The site on this HAD hydrolase (TIGR02254 family, from Lactobacillus) poses a mixed chemical problem. A β-strand offers backbone groups that need hydrogen-bond partners, while the helix and loops beside it place aliphatic and aromatic side chains among charged ones. A binder has to accommodate both surfaces with one fold.

Target sequence: MIYKQIIFDIDDTIIDFANTEYVALNSLFKFHGWNITPEIRKNYHAYNQGLWRLHEQGKLTYEELSEICFRDFIKREYDIDVNGKQIMAEYRHYFGNTHKLIPGAKEALQYFKNQGYYLAALSNGETFMQKKRLKLANVAQYFDLIITSQEAQASKPNPAIFDYFLVAVK

Starting minibinder, 66 residues: MDRRDVVIVNIHINEEGYWAEIYRSDGRERVRLESENEDLLQFLKRAEKAGEEFGADEVVFVLYRR

Predicted starting complex, target first:
């Protein structure tokens, strides 16, 4: 019997990440009255990518990232002291409520599910958030398995996350 | 019977389109497939056919943005 699987990334494969980040940042900053500009958004993107790179290298836990990300960024850009975990929770609320799909993504999920494929999502993100985003985008039901770097304690492209997936599928 | 022969269809997404590397898990037999003016579903169907032609026990598609 031929066993067929598809492992999808979420960001920029199923869900439009750039749109998600844009909407979430604007909503968060508007709520707090922090003036956001294209430069601030660019600075956040670069800063956040740096933190996720440290996470991928095993040098920063997800919990640490969640605390320091906005704490340090808002202090740097606005000289305001904030509770980093609180601000991250607010950001995640906005981030998780945006669900613009990449064109063709839902159709691909439907087609391969109907062909009998085992469908998995494999993300370098946080488990609750990624599951929420897929649910609100009405595509979570297509996935037989959702694995994140948080669960696997390894990030793409590290082979260990794929090894974790191969074990979990069995 | 501990290990299945696995074909990997590793699909890359960038601003110019999709491309795929199709190979066995041990790195033997490698084929490259470029997208042609098509959406994701159309490309995945072409990659599926190419992967099935390897004749392995298991075909795994990996799809992520670099």
């Amino acid at each position: 019997m031929i066993y067929k699987q598809i492992i999808f990334d979420i960001d920029d494969t199923i869900i439009d990440f750039a749109n998600t980040e844009y909407v979430a940042l604007n909503s968060l900053f508007k709520f707090h009255g922090w003036n956001i500009t294209p430069e601030i958004r660019k600075n956040y993107h670069a800063y956040n990518q740096g933190l996720w790179r440290l996470h991928e290298q095993g040098k920063l836990t997800y919990e640490e990232l969640s605390e320091i990300c906005f704490r340090d960024f808002i202090k740097r850009e606005y000289d305001i002291d904030v509770n980093g975990k609180q601000i991250m929770a607010e950001y995640r609320h906005y981030f998780g409520n945006t669900h613009k799909l990449i064109p063709g993504a839902k159709e691909a999920l439907q087609y391969f599910k109907n062909q009998g494929y085992y469908l998995a999502a494999l993300s370098n993100g946080e488990t609750f958030m990624q599951k929420k985003r897929l649910k609100l985008a009405n595509v979570a039901q297509y996935f037989d398995l959702i694995i994140t770097s948080q669960e696997a304690q390894a990030s793409k492209p590290n082979p260990a996350i794929f090894d974790y997936f191969l074990v979990a599928v069995k | 019977m501990d290990r299945r022969d696995v074909v990997i269809v590793n699909i890359h997404i960038n601003e110019e389109g999709y491309w795929a590397e199709i190979y066995r898990s041990d790195g033997r037999e490698r084929v490259r497939l470029e997208s042609e003016n098509e959406d994701l579903l159309q490309f995945l169907k072409r990659a599926e056919k190419a992967g099935e032609e390897f004749g392995a026990d298991e075909v795994v598609f990996v799809l992520y943005r670099r």

All structures and binding outcomes described here are computed, and none is an experimental measurement. In the starting model, the binder's fourth strand pairs with the target strand that begins at Tyr3, and its first helix lies against the target helix bearing Tyr111 and Phe112. Each step mutates the parent sequence, meaning the best design so far, and is compared with it.

V60T probably leaves the binder holding the target about as tightly as before. Val60, in the binder's fourth strand, rests against target Gln5, and threonine does the same. The two side chains are β-branched and similar in size, and the added hydroxyl appears to bring no advantage. The parent sequence is unchanged.

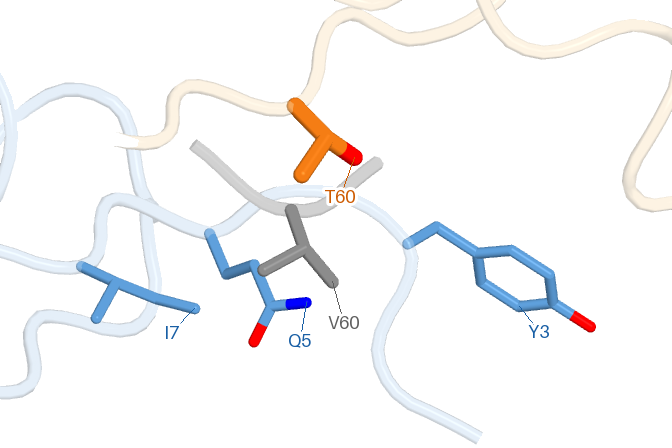
V60T is shown with the old side chain in gray, the new one in orange, and target Tyr3, Gln5 and Ile7 in blue. Here and below, any dashes link polar atoms that lie close in one sampled model; the text counts only contacts that most of the models share.

For E48Y, the computed result is a loss of binding relative to the parent sequence. Glu48, on the binder's helix, lies against target Phe112 and Tyr117 and hydrogen-bonds to the latter. An aromatic ring might seem suited to those neighbours, but the tyrosine variant cannot be placed reliably on the target, so its contacts offer no explanation. Glu48 stays.

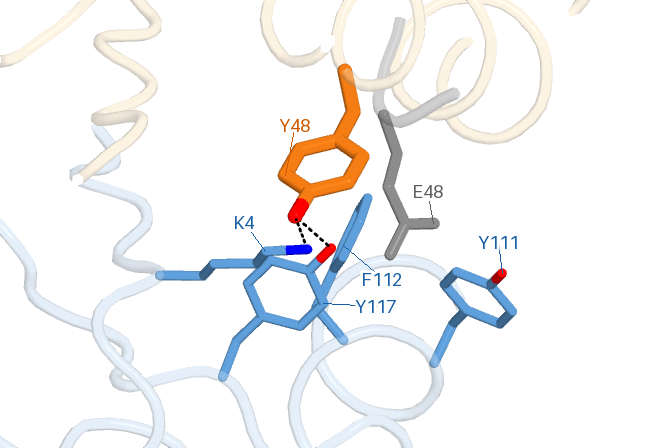
E48Y is shown with target Lys4, Tyr111, Phe112 and Tyr117.

Should the binder carry F61I, its affinity is expected to rise. Phe61, in the pairing strand, makes backbone hydrogen bonds with target Gln5 and Ile7 and touches target Ile6 and Tyr117. Isoleucine gives up only the Tyr117 contact, and binder Val62 now meets target Ile7. A smaller, β-branched residue that favors strand geometry may let the strands settle together more closely. F61I enters the parent sequence.

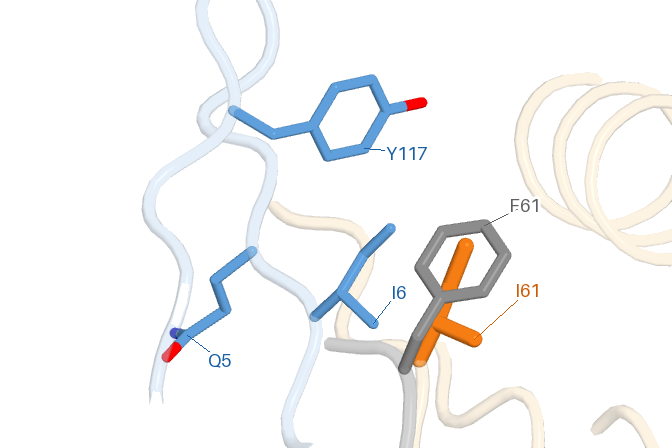
F61I is shown with target Gln5, Ile6 and Tyr117.

The next mutation is E48K, and the modelled hold on the target is looser. In the current parent, binder Glu48 forms a salt bridge with target Lys4 and a hydrogen bond with target Tyr117. Lysine lies against target Phe112 and Tyr117 but makes neither polar interaction. Losing these, and placing a positive charge near Lys4, plausibly accounts for the decline. The mutation is dropped.

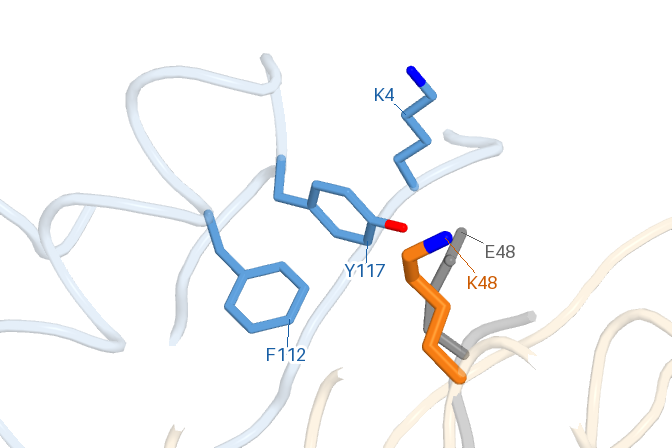
E48K is shown with target Lys4, Phe112 and Tyr117.

Compared with the parent sequence, I61Q produces looser predicted binding. Glutamine preserves the backbone bonds to target Gln5 and Ile7 and still touches target Ile6, so the contacts do not distinguish the two designs. A flexible, polar amide is probably a poorer partner for Ile6 than a branched hydrocarbon is. The binder keeps Ile61.

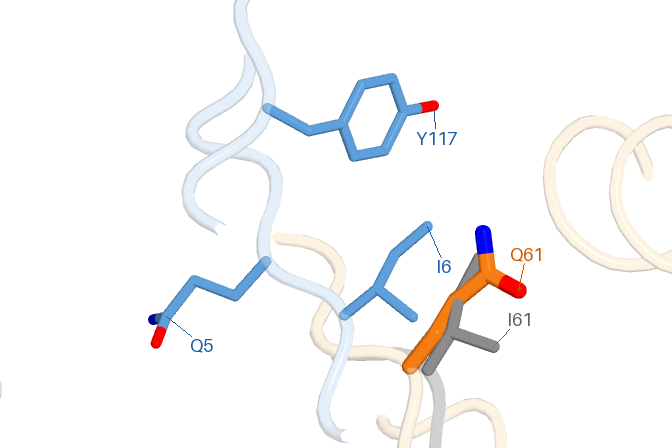
I61Q is shown with target Gln5, Ile6 and Tyr117.

Against the target, the D57W variant is predicted to perform worse than the parent sequence. Asp57, in the binder loop leading into the pairing strand, forms a backbone hydrogen bond with target Tyr3. Tryptophan only grazes that residue, suggesting that the loop sits differently around the bulky ring. A new contact between binder Leu44 and target Phe8 does not compensate, and D57W is set aside.

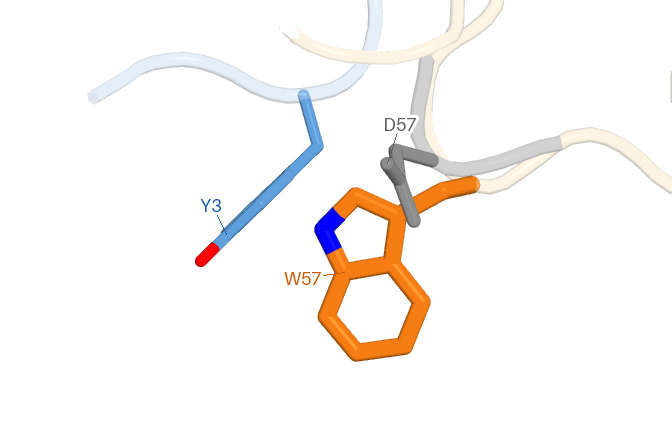
D57W is shown with target Tyr3.

D57I probably leaves the binder attached less tightly. Here the backbone bond to target Tyr3 survives, so its loss cannot explain both results at this position. Aspartate may support a loop conformation or solvent exposure that suits neither hydrophobic replacement, although the contacts do not establish this. The parent sequence retains Asp57.

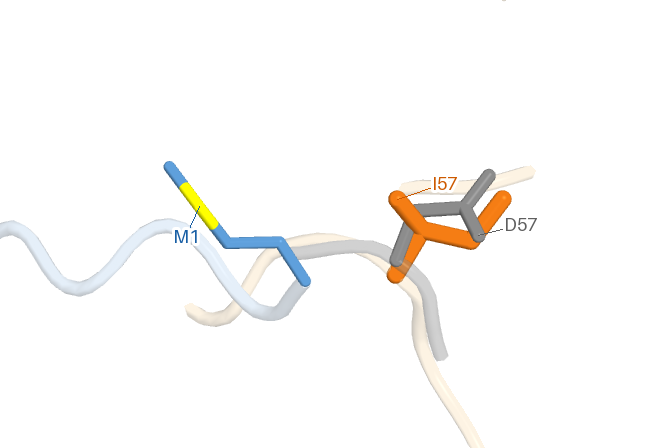
D57I is shown with target Met1.

For D39N, the computed result is a large gain in binding over the parent sequence. Asp39, in the loop just before the binder's helix, has no lasting contact with the target, whereas asparagine settles against target Pro103 and Gly104. Binder Leu40 gains a backbone hydrogen bond to Pro103 and a contact with target Ala108, and binder Leu44 reaches target Phe8. A neutral amide is easier to bury than a carboxylate of similar shape, which may allow this end of the helix to approach the target loop. D39N is carried forward alongside F61I.

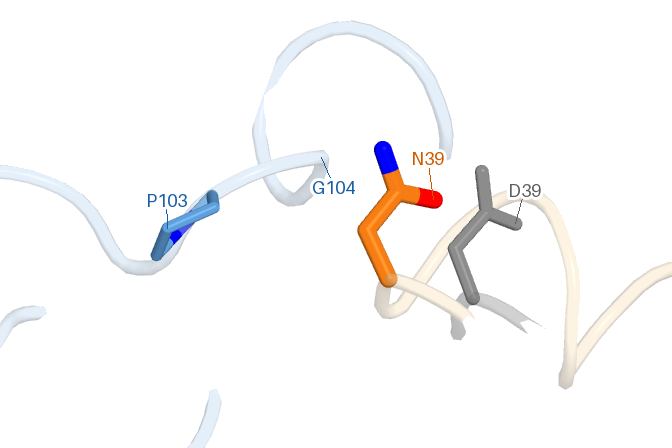
D39N is shown with target Pro103 and Gly104.

Should the binder carry L44F, its affinity is expected to fall sharply. Leu44, on the binder's helix, sits against target Phe8 and Phe112. Phenylalanine contacts target Ile6 and Phe112 instead, and the binder moves. Its Asn39 leaves target Pro103 and Gly104, its Ile13 leaves target Thr13, and its Arg4 approaches the like-charged target Lys170. Binder Glu48 regains a salt bridge with target Lys4, but the ring seems too large for the original seating. Leu44 stays.

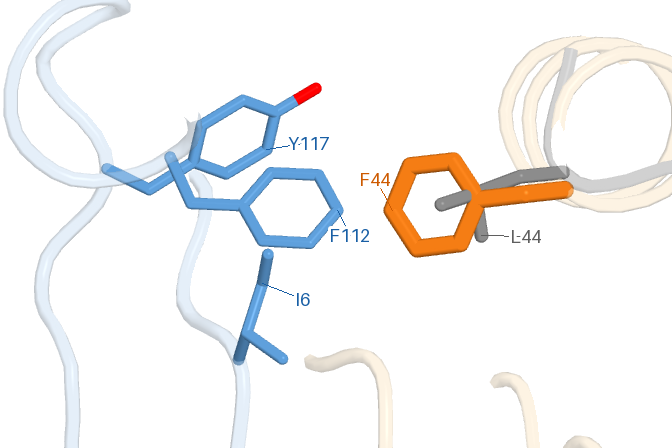
L44F is shown with target Ile6, Phe112 and Tyr117, with the old binder laid onto the new pose.

With E58I, the modelled hold on the target is much looser. Both side chains touch target Tyr3 from the start of the binder's pairing strand. The losses lie elsewhere, as binder Asn39 separates from target Pro103 and Gly104 and binder Leu40 loses its backbone bond to Pro103. A salt bridge from binder Glu48 to target Lys4 and a contact from binder Val62 to target Phe162 appear without offsetting this. The local contacts do not explain the distant effect. E58I is not kept.

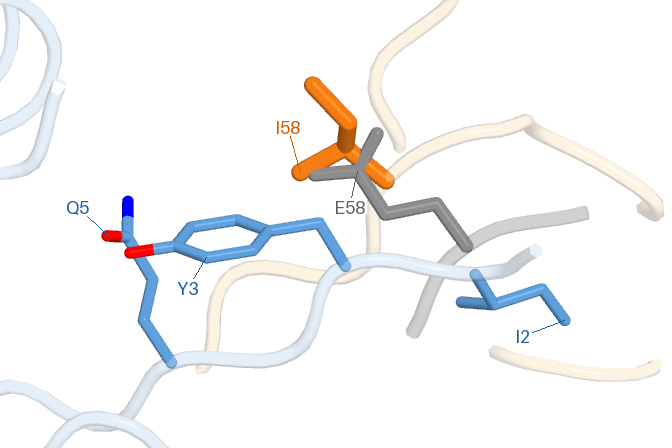
E58I is shown with target Ile2, Tyr3 and Gln5.

Relative to the parent sequence, I61V produces far looser predicted binding. Valine maintains the strand pairing with target Gln5 and Ile7 and the contact with target Ile6, yet binder Asn39 and Leu40 lose their hold on the target loop around Pro103. Taken with phenylalanine and glutamine, this suggests that position 61 needs a closely matched nonpolar volume, where even one missing carbon alters how the binder sits. Ile61 remains.

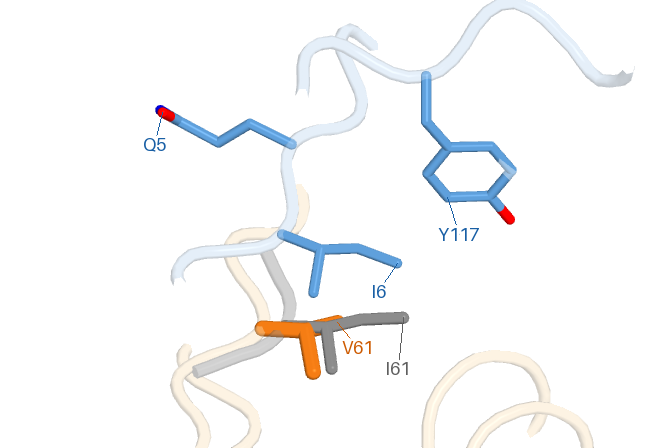
I61V is shown with target Gln5, Ile6 and Tyr117.

The K45G variant is predicted to perform far worse against the target than the parent sequence. Binder Lys45 lies against target Tyr111 and Phe112, whose rings can make use of its long hydrocarbon stem. The glycine variant yields no dependable bound arrangement. Glycine removes that stem and tends to destabilize helices, and either effect could contribute. The mutation is discarded.

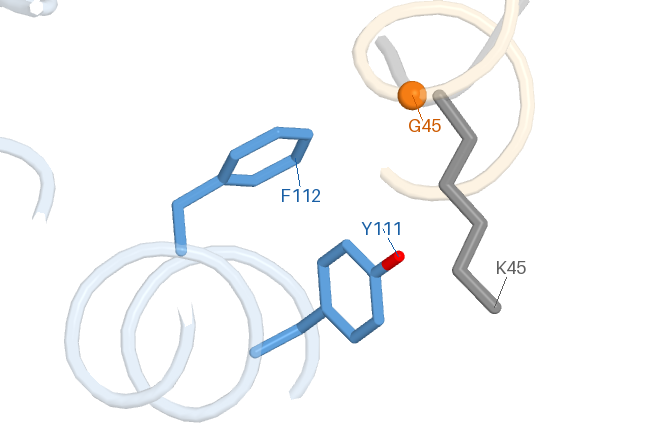
K45G is shown with target Tyr111 and Phe112, with the variant laid onto the earlier design's pose.

V59A probably leaves the binder gripping the target much less tightly. Val59, in the pairing strand, makes backbone hydrogen bonds with target Tyr3 and Gln5, whereas alanine merely brushes target Ile2 through Gln5. Binder Lys45 and Glu48 also lose target Phe112, and binder Glu58 loses target Tyr3. Alanine's small size and weaker preference for strands may undermine the pairing, even though those bonds belong to the backbone. The parent sequence is unchanged.

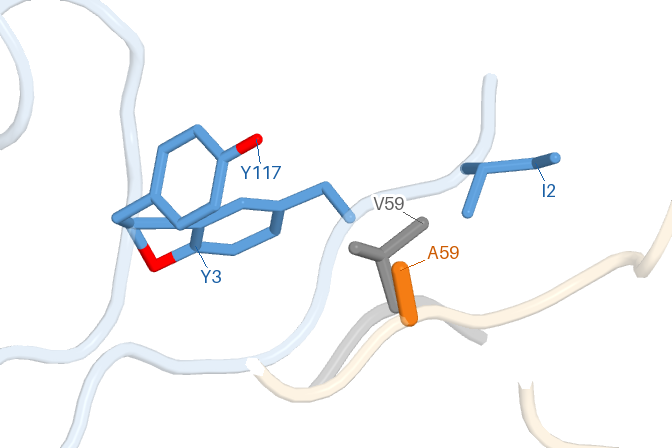
V59A is shown with target Ile2, Tyr3 and Tyr117.

For L41E, the computed result is a large loss of binding. Leu41, near the start of the binder's helix, covers target Glu107, Ala108 and Tyr111. Glutamate exchanges Tyr111 for target Gly104, and binder Leu40 likewise trades Ala108 for Gly104. Loss of nonpolar contact with the tyrosine ring is a likely cause, possibly compounded by repulsion from Glu107. Leu41 is retained.

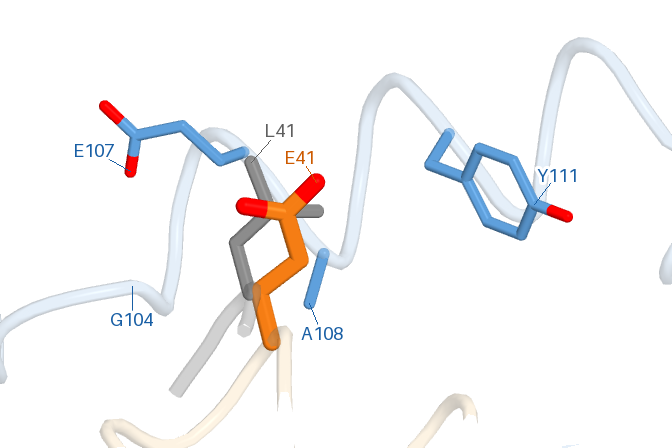
L41E is shown with target Gly104, Glu107, Ala108 and Tyr111.

Should the binder carry L40N, its affinity is expected to drop steeply. Leu40 opens the binder's helix, bonding through its backbone to target Pro103 and touching target Ala105 and Ala108. Asparagine sustains none of this, and the binder is displaced. Its Ile13 and Asn39 lose their partners and its Arg4 nears target Lys170, although its Glu48 and Glu52 pick up target Lys4 and Ile2, respectively. The alanine methyl groups apparently need a nonpolar partner. L40N is rejected.

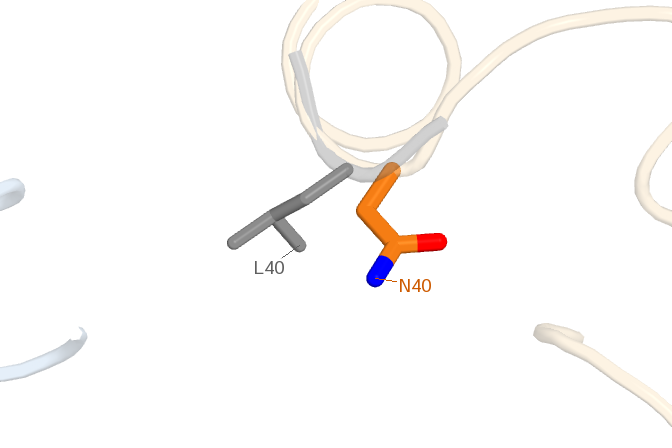
L40N is shown with the old binder laid onto the new pose and no target residue close enough to be drawn.

The mutation L41N makes the modelled hold on the target much looser. Like glutamate, asparagine touches target Gly104, Glu107 and Ala108 but misses Tyr111. Binder Asn39 also loses target Pro103, and binder Leu40 loses target Ala108. Because asparagine is neutral, charge repulsion cannot explain both results at position 41, and the missing hydrophobic side chain is the more likely common cause. Leu41 again stays.

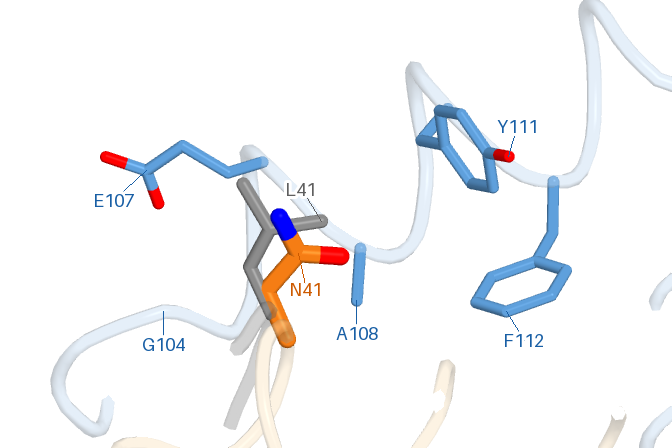
L41N is shown with target Gly104, Glu107, Ala108, Tyr111 and Phe112.

Compared with the parent sequence, N39H produces far looser predicted binding. Histidine does not maintain the contacts that this binder loop residue made with target Pro103 and Gly104. Binder Leu40 loses its bond to Pro103 and its contact with target Ala108, and binder Leu44 leaves target Phe8. These are the interactions that arrived with D39N, suggesting that an imidazole ring cannot fit where the amide does. Asn39 is kept.

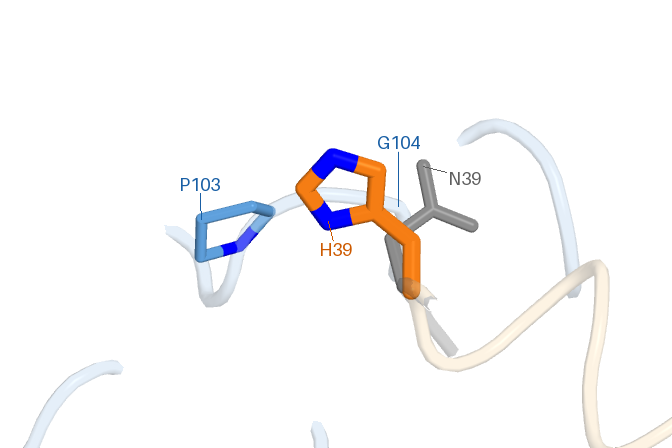
N39H is shown with target Pro103 and Gly104.

Against the target, the V59I variant is predicted to perform better than the parent sequence. Isoleucine preserves valine's backbone bonds to target Tyr3 and Gln5 and adds contacts with target Lys4 and Tyr117. It retains the β-branching that alanine lacks, and its extra carbon appears to reach a surface that valine leaves uncovered. V59I joins the parent sequence.

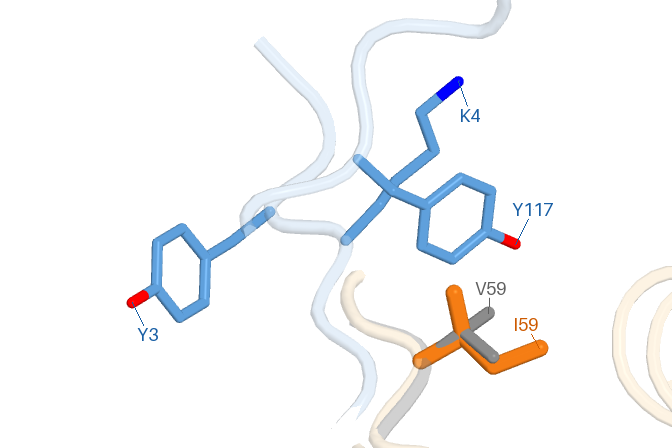
V59I is shown with target Tyr3, Lys4 and Tyr117.

N39S probably leaves the binder holding the target less tightly. Unlike asparagine, serine does not stay against target Pro103 and Gly104. Binder Leu40 loses its bond to Pro103 and its contact with target Ala105, and binder Ile13 leaves target Thr13. New contacts from binder Ile61 to target Tyr117 and from binder Leu63 to target Ile6 do not make up the difference. Serine is also neutral, so asparagine's advantage seems to depend on its shape or amide group as well as its lack of charge. N39S is not adopted.

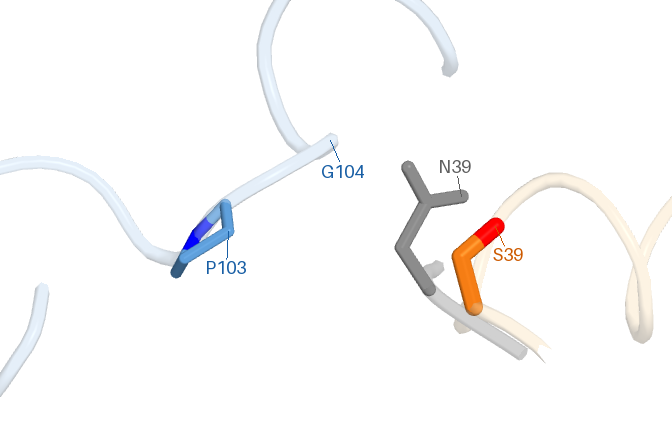
N39S is shown with target Pro103 and Gly104.

The best design overall combines F61I, D39N and V59I. It is predicted to bind far better than the starting design, and its interface is modelled with confidence.

Final sequence: MDRRDVVIVNIHINEEGYWAEIYRSDGRERVRLESENENLLQFLKRAEKAGEEFGADEIVIVLYRR

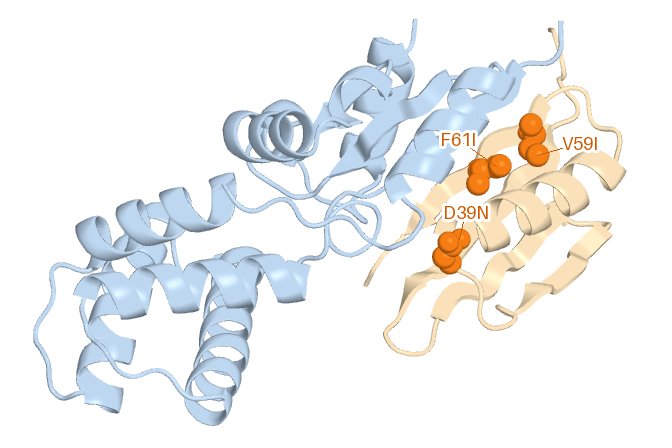
The whole final complex is shown with the target in pale blue, the binder in pale orange and the side chains that differ from the start as orange spheres.

The predictions favor a binder that pairs with the target strand from Tyr3 to Ile7 while keeping the start of its helix against target Pro103 and Gly104. On the binder's strand, isoleucine is the best residue tried at both 59 and 61, where it accompanies backbone pairing with nonpolar contact to target Lys4, Tyr117 and Ile6. At binder position 39, asparagine is preferred to aspartate, histidine and serine. Along the binder's helix, the models favor leucines at 40, 41 and 44 over target Ala105, Ala108, Tyr111, Phe8 and Phe112, a long side chain such as lysine at 45, and glutamate at 48 to hydrogen-bond with target Tyr117.

The same predictions argue against polar residues at binder positions 40, 41 and 61, smaller residues at 45, 59 and 61, aromatic rings at 44, 48 and 61, a positive charge at 48, and hydrophobic replacements for Asp57 or Glu58. Position 60 tolerates threonine. Many of the largest predicted losses coincide with the binder releasing the target loop at Pro103, sometimes after a mutation far from it, so the favored side chains are those that let the strand and the helix engage the target together.